# Mutating an antibody against an ArsR/SmtB regulator

The target was a metalloregulator ArsR/SmtB family transcription factor from the Bacillus amyloliquefaciens group.

Target sequence: MEKAEINHIIDFLKLLSDKSKFKILILLSHKKMYANEIAEQLNLTNATISHHMRILTLQGLVESTRNQNKTYYYLNSSKFDSLLNGLLKKFKAVPGLDGDE

Starting antibody Fv, numbered sequentially along each chain: VH: DVQLQESGPSLVKPSQTLSLTCSVTGDSISYIGWSWIRKFPGNRLEYMGFVSELVGPGYNPSLKSRISITRDTSKNQYYLDLNSVTTEDTATYYCANGNREYWGQGTLVTVSA VL: DIVLTQSPATLSVTPGNSVSLSCRASQSISDDLHWYQQKSHESPRLLIKYADILESGIPSRFSGSGSGTDFTLSINSVETEDFGMYFCQQSNSQPYTFGGGTKLEIK

Structure prediction before any mutation:
Amino acid sequence: MEKAEINHIIDFLKLLSDKSKFKILILLSHKKMYANEIAEQLNLTNATISHHMRILTLQGLVESTRNQNKTYYYLNSSKFDSLLNGLLKKFKAVPGLDGDE
Amino acid sequence: DVQLQESGPSLVKPSQTLSLTCSVTGDSISYIGWSWIRKFPGNRLEYMGFVSELVGPGYNPSLKSRISITRDTSKNQYYLDLNSVTTEDTATYYCANGNREYWGQGTLVTVSA
Amino acid sequence: DIVLTQSPATLSVTPGNSVSLSCRASQSISDDLHWYQQKSHESPRLLIKYADILESGIPSRFSGSGSGTDFTLSINSVETEDFGMYFCQQSNSQPYTFGGGTKLEIK
Repeated sequence: MEKAEINHIIDFLKLLSDKSKFKILILLSHKKMYANEIAEQLNLTNATISHHMRILTLQGLVESTRNQNKTYYYLNSSKFDSLLNGLLKKFKAVPGLDGDE
Repeated sequence: DVQLQESGPSLVKPSQTLSLTCSVTGDSISYIGWSWIRKFPGNRLEYMGFVSELVGPGYNPSLKSRISITRDTSKNQYYLDLNSVTTEDTATYYCANGNREYWGQGTLVTVSA
Repeated sequence: DIVLTQSPATLSVTPGNSVSLSCRASQSISDDLHWYQQKSHESPRLLIKYADILESGIPSRFSGSGSGTDFTLSINSVETEDFGMYFCQQSNSQPYTFGGGTKLEIK
């Protein structure tokens, strides 16, 4: 049972280790975007972005909605925050930080 | 309500460096690209380049190594430096956000002796 | 560099009529084509992004279509405020490029 939680955190870290996925998640933490817009901002091809979005969606970190017959992507903020907090809870606090839990 | 405003000299002598500032309010300049675009006499638009935290600056090859676009996140400003200007650099200069939804008012820069 | 060719260079129209403006790319740019309006003494105004997405706050009489190399901006029932310059711009490949513009003027 404990391994299931750790495996979710590890899968999250694997996704973040990919430079393109990391940057996509940064962009989507600020606003919703179309795939073309993400490709433009990262100077990557539409095909490359489509590949990353499929994986991020399957992992539940990114969701989509329709806007004007195009797919509009956004961050799954609650899951992203849960995974970040889960990661922080596995580590001892570093002395001198803000003192948040 | 993102707002952009260009500032800088309206007259620059040939061979000097043209330096402009874009001041941004209503959004942070972190993360996405922020662009410079110019309009020549005769209605020709040229995309000059951008600065981005995520991918660094990118420049139109037509400007070779004359162009530099930098940012100061603490002032929420980004900058254009164009070296060794000639009269062919006379244009209205615009700053714009990464997807060009928001533009500054534009500033006419004349390069003349 | 990707060349965007706009036609016609000038388009004269009586208010109330509909018009179409053309933008043709020298190679496929998928749907990475945007349309701007620029009136005298104003900054460009984004109208349509990614070929057919209407920008927020733009009247619904504007619409875009096309993919690949051939793109169209349509204005249904032109109003007097619509006169000015129209530019297309591609974001498929660096450096990004603009078309030469179409001037929309009263007949």

Every structure and binding outcome here came from computer prediction, not measurement.

## 1. VH 100 and VL 53

We began with R to Y at position 100 in VH CDR-H3 and I to F at position 53 in VL CDR-L2. The arginine formed a salt bridge with target E40, and the isoleucine lay against target Y34, Q68 and K70.

This candidate ranked far worse than the starting design, our first incumbent. It had no reliable predicted pose, so losing the charge pair was only a plausible explanation.

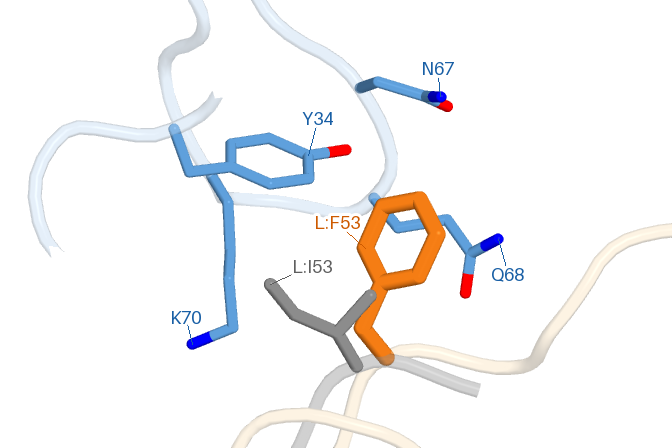
VL I to F at position 53 near target Y34, Q68 and K70, with the old side chain gray, the new one orange and the target blue. Dashes in these pictures mark polar contacts in a single prediction; the discussion ignores those that don't recur across predictions.

## 2. VH 32 and 100, VL 31

Next came VH I to E at position 32 (CDR-H1), VH R to T at position 100, and VL D to V at position 31 (CDR-L1). The isoleucine touched target Q41, the arginine paired with E40, and the aspartate bonded to N36 and K70.

The combination was predicted to impair binding. The glutamate paired with target K31, but threonine made no lasting contact and valine merely leaned on K70. Trading established salt bridges for a new one probably did not pay.

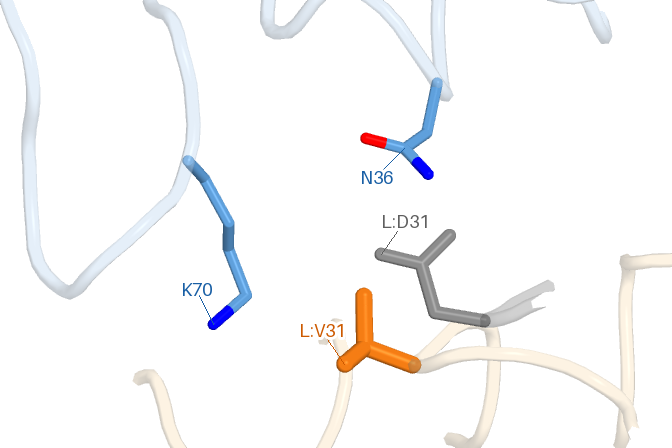
VL D to V at position 31, beside target N36 and K70.

## 3. VH 31 and 99

In VH, we tried Y to L at position 31 (CDR-H1) and N to S at position 99 (CDR-H3). The tyrosine rested on target I26 and H30, while the asparagine grazed K31, E37, E40 and Q41.

The ranking hardly moved, and the incumbent stayed. Leucine lost its hold, serine remained peripheral, and VH I32 and G33 let go of target Q41. The contacts did not explain this tolerance.

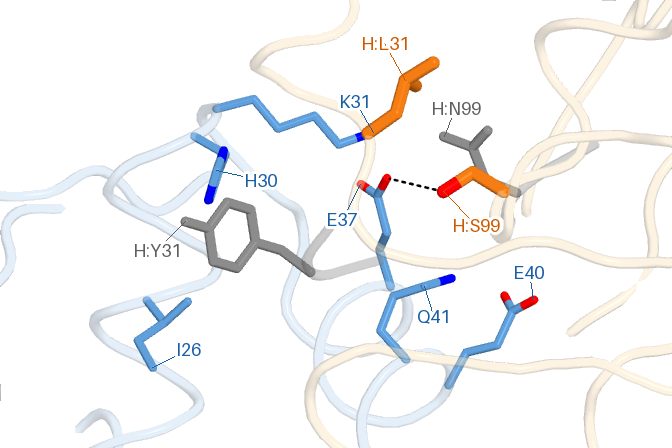
VH Y to L at position 31 and N to S at position 99, with target I26, H30, K31 and Q41.

## 4. VH 30 and 33

Both mutations here lay in VH CDR-H1: S to T at position 30 and G to I at position 33. The serine had no steady partner, and the glycine's backbone hydrogen-bonded to target Q41.

The pair ranked better and became the incumbent. Threonine stayed uninvolved, while isoleucine kept the backbone bond and added packing against Q41. Filling that space was the likelier benefit, though neither mutation was tested alone.

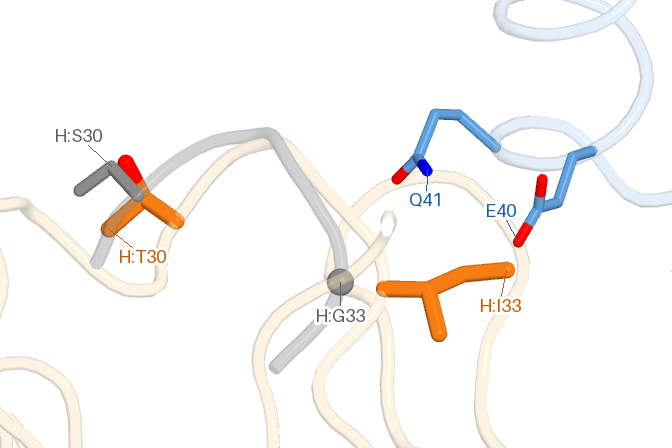
VH S to T at position 30 and G to I at position 33, with target E40 and Q41.

## 5. VH 33 and 99

We then took VH I to K at position 33 and N to Y at position 99. The isoleucine held target Q41, and the asparagine only brushed K31, E37 and Q41.

Binding was predicted to improve, and both mutations were carried forward. Lysine preserved the Q41 contacts and added hydrogen bonds to target N43 and the E40 backbone. Tyrosine settled against target K31, M33 and Q41. VH G98 also gained a backbone bond to Q41, and VL K49 a salt bridge to E37. A long donor and a broad ring apparently suited this surface.

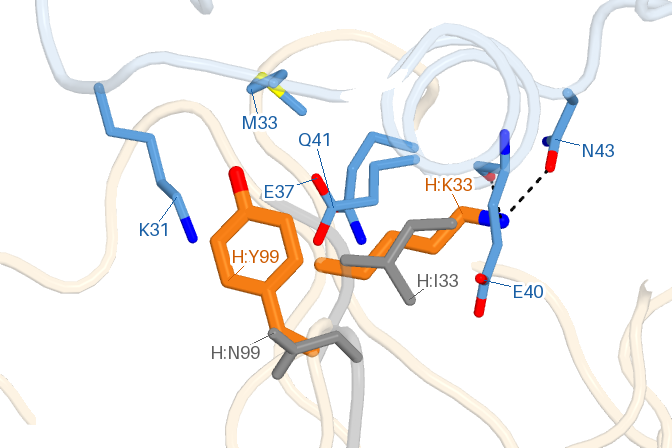
VH I to K at position 33 and N to Y at position 99, among target K31, M33, E40, Q41 and N43.

## 6. VH 33 and 98

This candidate had VH K to R at position 33 and G to R at position 98 (CDR-H3). The lysine engaged target E40, Q41 and N43, and the glycine's backbone bonded to Q41.

It was far inferior by the score, and no trustworthy pose emerged. Two bulky, positive side chains may have crowded Q41.

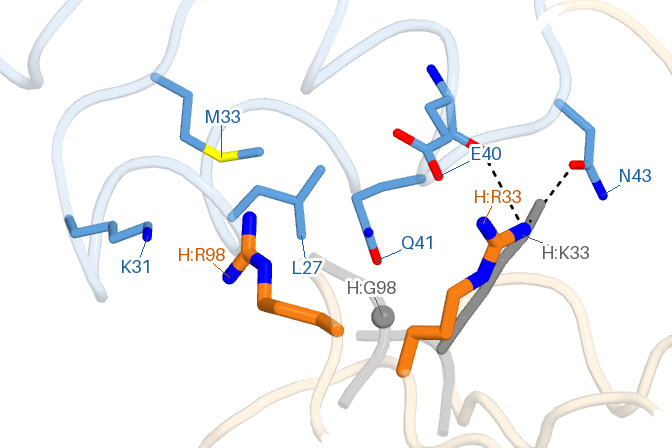
VH K to R at position 33 and G to R at position 98, around target E40, Q41 and N43.

## 7. VH 54 and 101, VL 32

Here we combined VH L to F at position 54 (CDR-H2), VH E to T at position 101 (CDR-H3), and VL D to N at position 32 (CDR-L1). The leucine contacted target K23, L27 and L42, the glutamate skimmed K31, and the aspartate hydrogen-bonded to N36.

Superior by the score, this became the incumbent. Phenylalanine kept leucine's contacts and also reached target I26, while the other new residues had no steady partners. Fuller hydrophobic packing may have helped, as may removing two negative charges facing target E37 and E40.

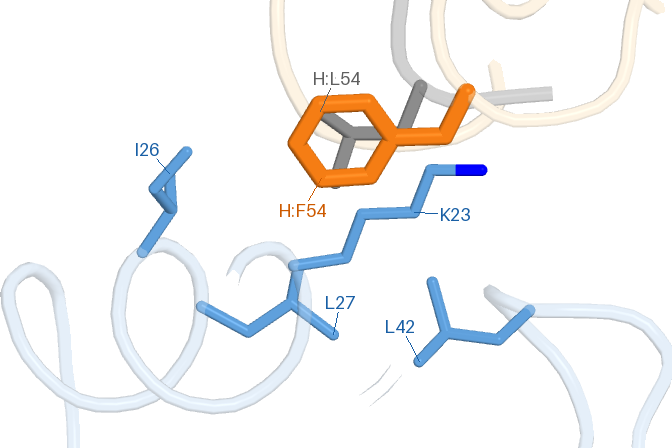
VH L to F at position 54, against target K23, I26, L27 and L42.

## 8. VH 54, 99 and 101

In VH came F to L at position 54, Y to S at position 99, and T to G at position 101. The phenylalanine covered target K23, I26, L27 and L42, the tyrosine met K31, M33 and Q41, and the threonine was free.

The candidate ranked worse. Leucine matched phenylalanine's contacts, and glycine made none. Serine touched target E37 and bonded to Q41 but abandoned K31 and M33, while VH R100 lost its salt bridge. A disturbed CDR-H3 seemed the likelier cause.

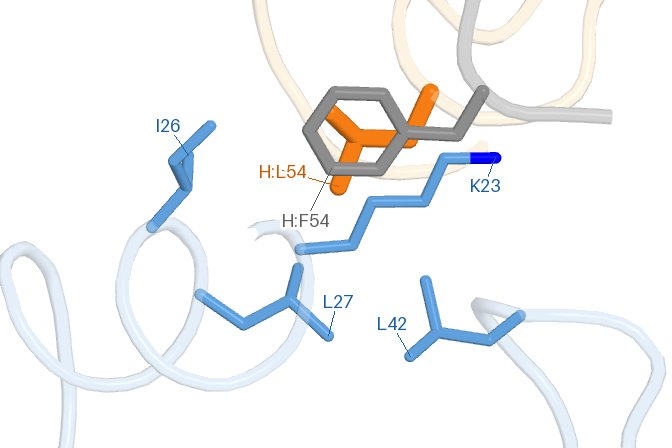
VH F to L at position 54, beside target K23, I26, L27 and L42.

## 9. VH 31 and 33

Next were VH Y to N at position 31 and K to Q at position 33. The tyrosine now lay against target L27 and hydrogen-bonded to H30, while the lysine spanned E40, Q41 and N43.

These mutations were predicted to impair binding. Asparagine kept the H30 bond but shifted toward I26. Glutamine held E40 and Q41 but missed N43, suggesting that lysine's reach or charge mattered.

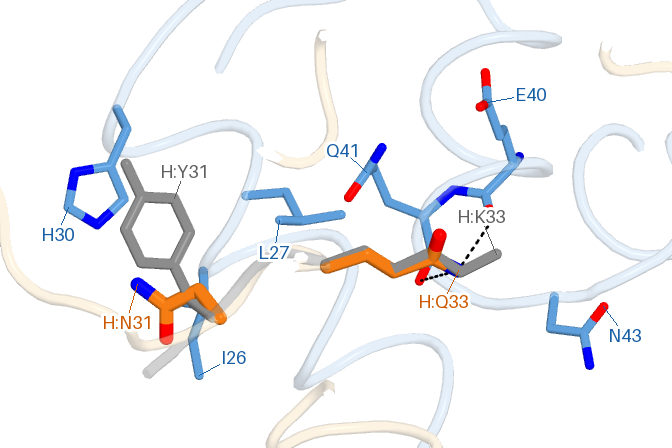
VH Y to N at position 31 and K to Q at position 33, with target L27, H30, Q41 and N43.

## 10. VL 31, 50 and 91

In VL, we tried D to Q at position 31, Y to K at position 50 (CDR-L2), and S to K at position 91 (CDR-L3). The aspartate bonded to target N36 and K70, the tyrosine engaged N36, E37, E40 and K70, and the serine grazed E40.

The set ranked far worse. VL K91 gained a salt bridge to E40, but VL K50 touched only N36, and glutamine made just a hydrogen bond to K70. Shifting the charge toward positive near target K70 may have been costly.

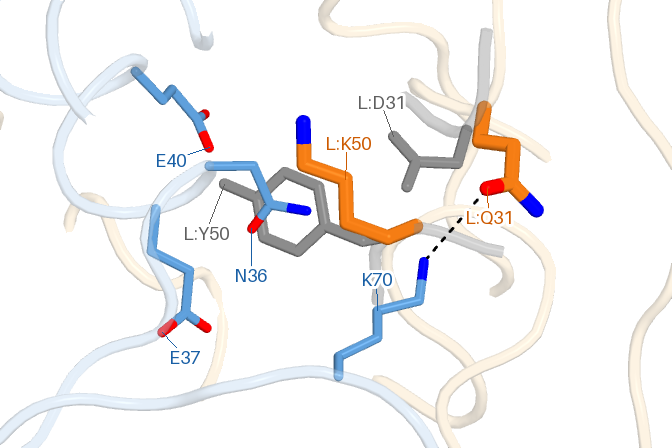
VL D to Q at position 31 and Y to K at position 50, near target N36, E37, E40 and K70.

## 11. VH 31 and 100

We paired VH Y to L at position 31 with R to P at position 100. The tyrosine contacted target L27 and H30, and the arginine paired with E40.

Binding was predicted to be greatly impaired. Leucine still touched H30, but proline had no partner, and VH G98 and Y99 lost contacts, although VH K33 took over the salt bridge. Since the leucine had been tolerated in candidate 3, proline reshaping the loop was the stronger suspect.

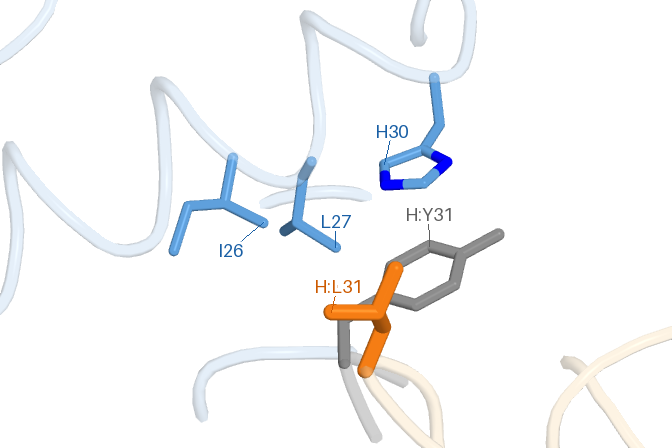
VH Y to L at position 31, with target I26, L27 and H30.

## 12. VH 32 and VL 96

The mutations were VH I to L at position 32 and VL Y to F at position 96 (CDR-L3). The isoleucine rested on target Q41, and the tyrosine both touched and hydrogen-bonded to E40.

The result was far inferior by the score. Both replacements kept their packing, but phenylalanine lacked the hydroxyl to bond to E40. That loss may have mattered, yet VL S91 supplied a substitute bond, leaving the size of the drop unexplained.

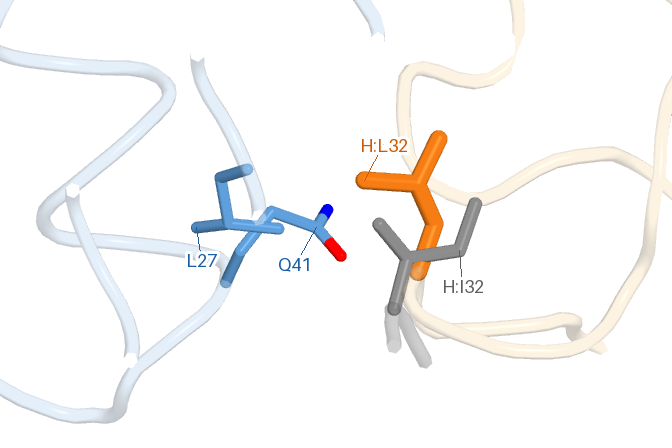
VH I to L at position 32, near target L27 and Q41.

## 13. VH 55 and 98

Then came VH V to H at position 55 (CDR-H2) and G to K at position 98. The valine touched target L42 and N43, and the glycine bonded to Q41.

This ranked far worse. Histidine kept the packing and added a bond to the L42 backbone, whereas lysine lay against Q41 without glycine's bond. As in candidate 6, a long side chain at VH 98 may not have fitted.

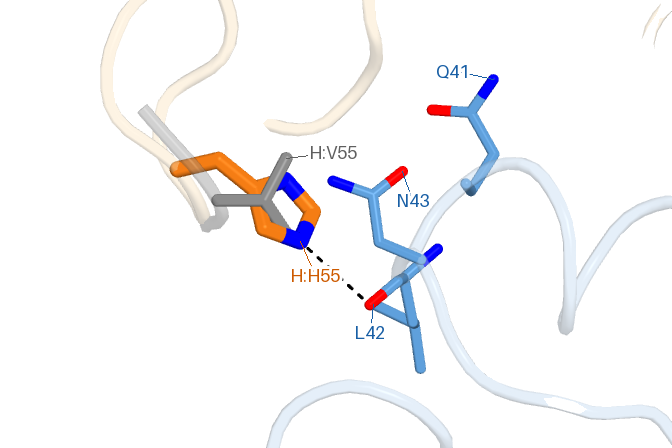
VH V to H at position 55, with target Q41, L42 and N43.

## 14. VL 50 and 52

Within VL CDR-L2, we made Y to Q at position 50 and D to H at position 52. The tyrosine engaged target N36, E37, E40 and K70, and the aspartate formed a salt bridge with K70.

Predicted binding was essentially unchanged, so the incumbent remained. Glutamine contacted N36 and K70, and histidine merely brushed Q68. A new bond from VL N32 to target N36 perhaps compensated.

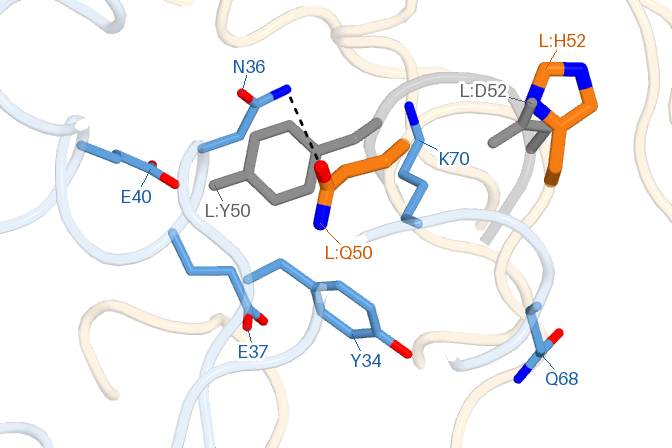
VL Y to Q at position 50 and D to H at position 52, with target N36, E40, Q68 and K70.

## 15. VH 33, 54 and 99

This VH candidate carried K to S at position 33, F to L at position 54, and Y to S at position 99. The lysine held target E40, Q41 and N43, the phenylalanine the patch around L27, and the tyrosine K31, M33 and Q41.

It ranked far worse. Leucine preserved its contacts, but VH S33 reached only Q41, and VH S99 scarcely met the target. VH I32 and G98 also released Q41, so the serines probably left this region underfilled.

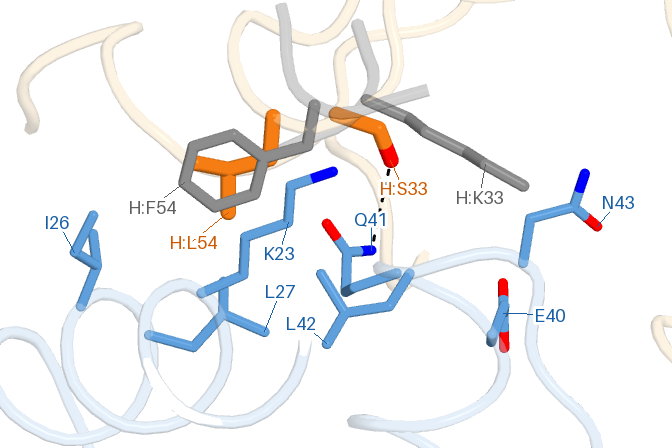
VH K to S at position 33 and F to L at position 54, with target L27, E40, Q41, L42 and N43.

## 16. VH 33 and 99

Keeping VH F54, we repeated K to S at position 33 and Y to S at position 99. Both original residues flanked target Q41.

Again, the prediction was for greatly impaired binding. The serines made the same sparse contacts, showing that together they sufficed for a large drop.

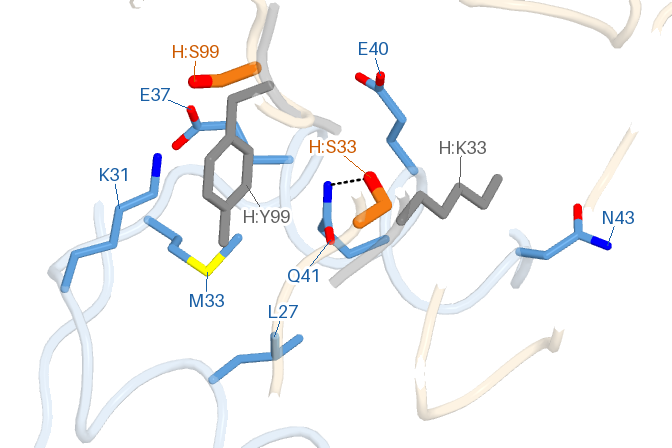
VH K to S at position 33 and Y to S at position 99, among target K31, M33, E40, Q41 and N43.

## 17. VH 99 and VL 94

We tried VH Y to H at position 99 with VL Q to N at position 94 (CDR-L3). The tyrosine touched target K31, M33 and Q41, while the glutamine had no steady partner.

The candidate ranked level with the incumbent, which stayed. Histidine lay against M33, E37 and Q41, and asparagine remained free. A smaller ring apparently served.

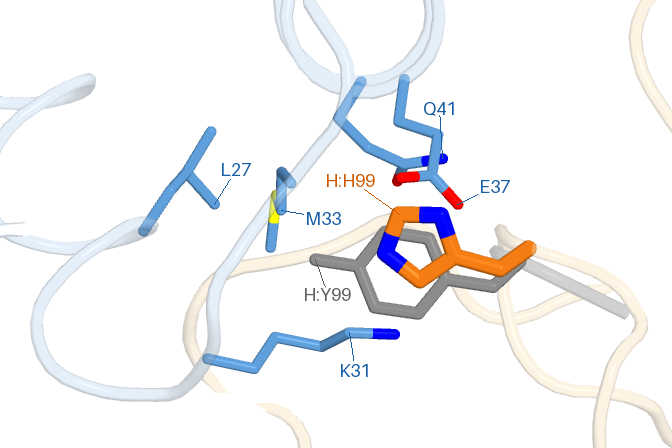
VH Y to H at position 99, with target K31, M33, E37 and Q41.

## 18. VH 99 and VL 50

Here we had VH Y to F at position 99 and VL Y to V at position 50. The first tyrosine covered target K31, M33 and Q41, and the second engaged N36, E37, E40 and K70.

The score barely distinguished this from the incumbent, which was retained. Phenylalanine kept the packing and added E37, while valine touched only N36 and K70. Neither hydroxyl seemed essential.

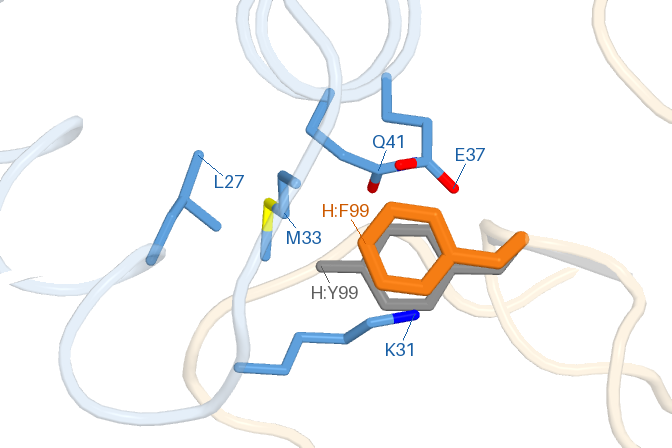
VH Y to F at position 99, with target K31, M33, E37 and Q41.

## What the predictions favored

The best design was candidate 7, which ranked far better than the start and had a confidently predicted interface. It carried VH T30, K33, F54, Y99 and T101, plus VL N32.

Final sequence: VH: DVQLQESGPSLVKPSQTLSLTCSVTGDSITYIKWSWIRKFPGNRLEYMGFVSEFVGPGYNPSLKSRISITRDTSKNQYYLDLNSVTTEDTATYYCANGYRTYWGQGTLVTVSA VL: DIVLTQSPATLSVTPGNSVSLSCRASQSISDNLHWYQQKSHESPRLLIKYADILESGIPSRFSGSGSGTDFTLSINSVETEDFGMYFCQQSNSQPYTFGGGTKLEIK

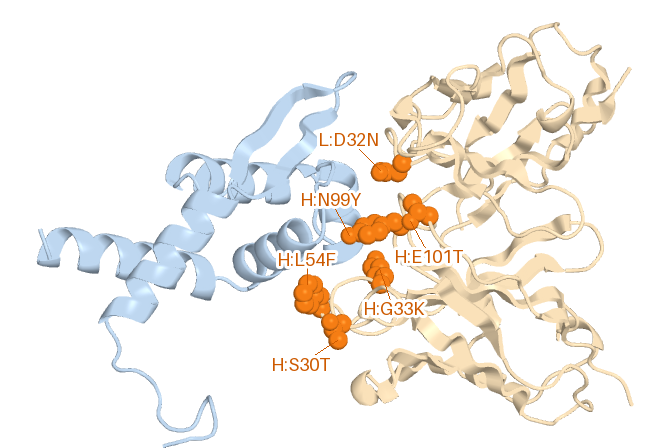
The final complex, with the target pale blue, the binder pale orange and side chains differing from the start as orange spheres.

Because mutations came in groups, individual preferences remained inferences. Around target Q41, the predictions favored a long donor, lysine, at VH 33, an aromatic ring at VH 99, and retaining VH I32 and G98. The patch formed by target K23, I26, L27 and L42 suited a hydrophobic residue at VH 54, though phenylalanine's advantage over leucine was never isolated.

Target E40 appeared to want the charge of VH R100 and the hydroxyl of VL Y96, and target K70 an acid at VL 31. VL 50 and 52 were more forgiving. The changes to avoid were replacing VH R100, adding a long basic residue at VH 98, shrinking both VH 33 and 99 to serine, and introducing lysines together at VL 50 and 91.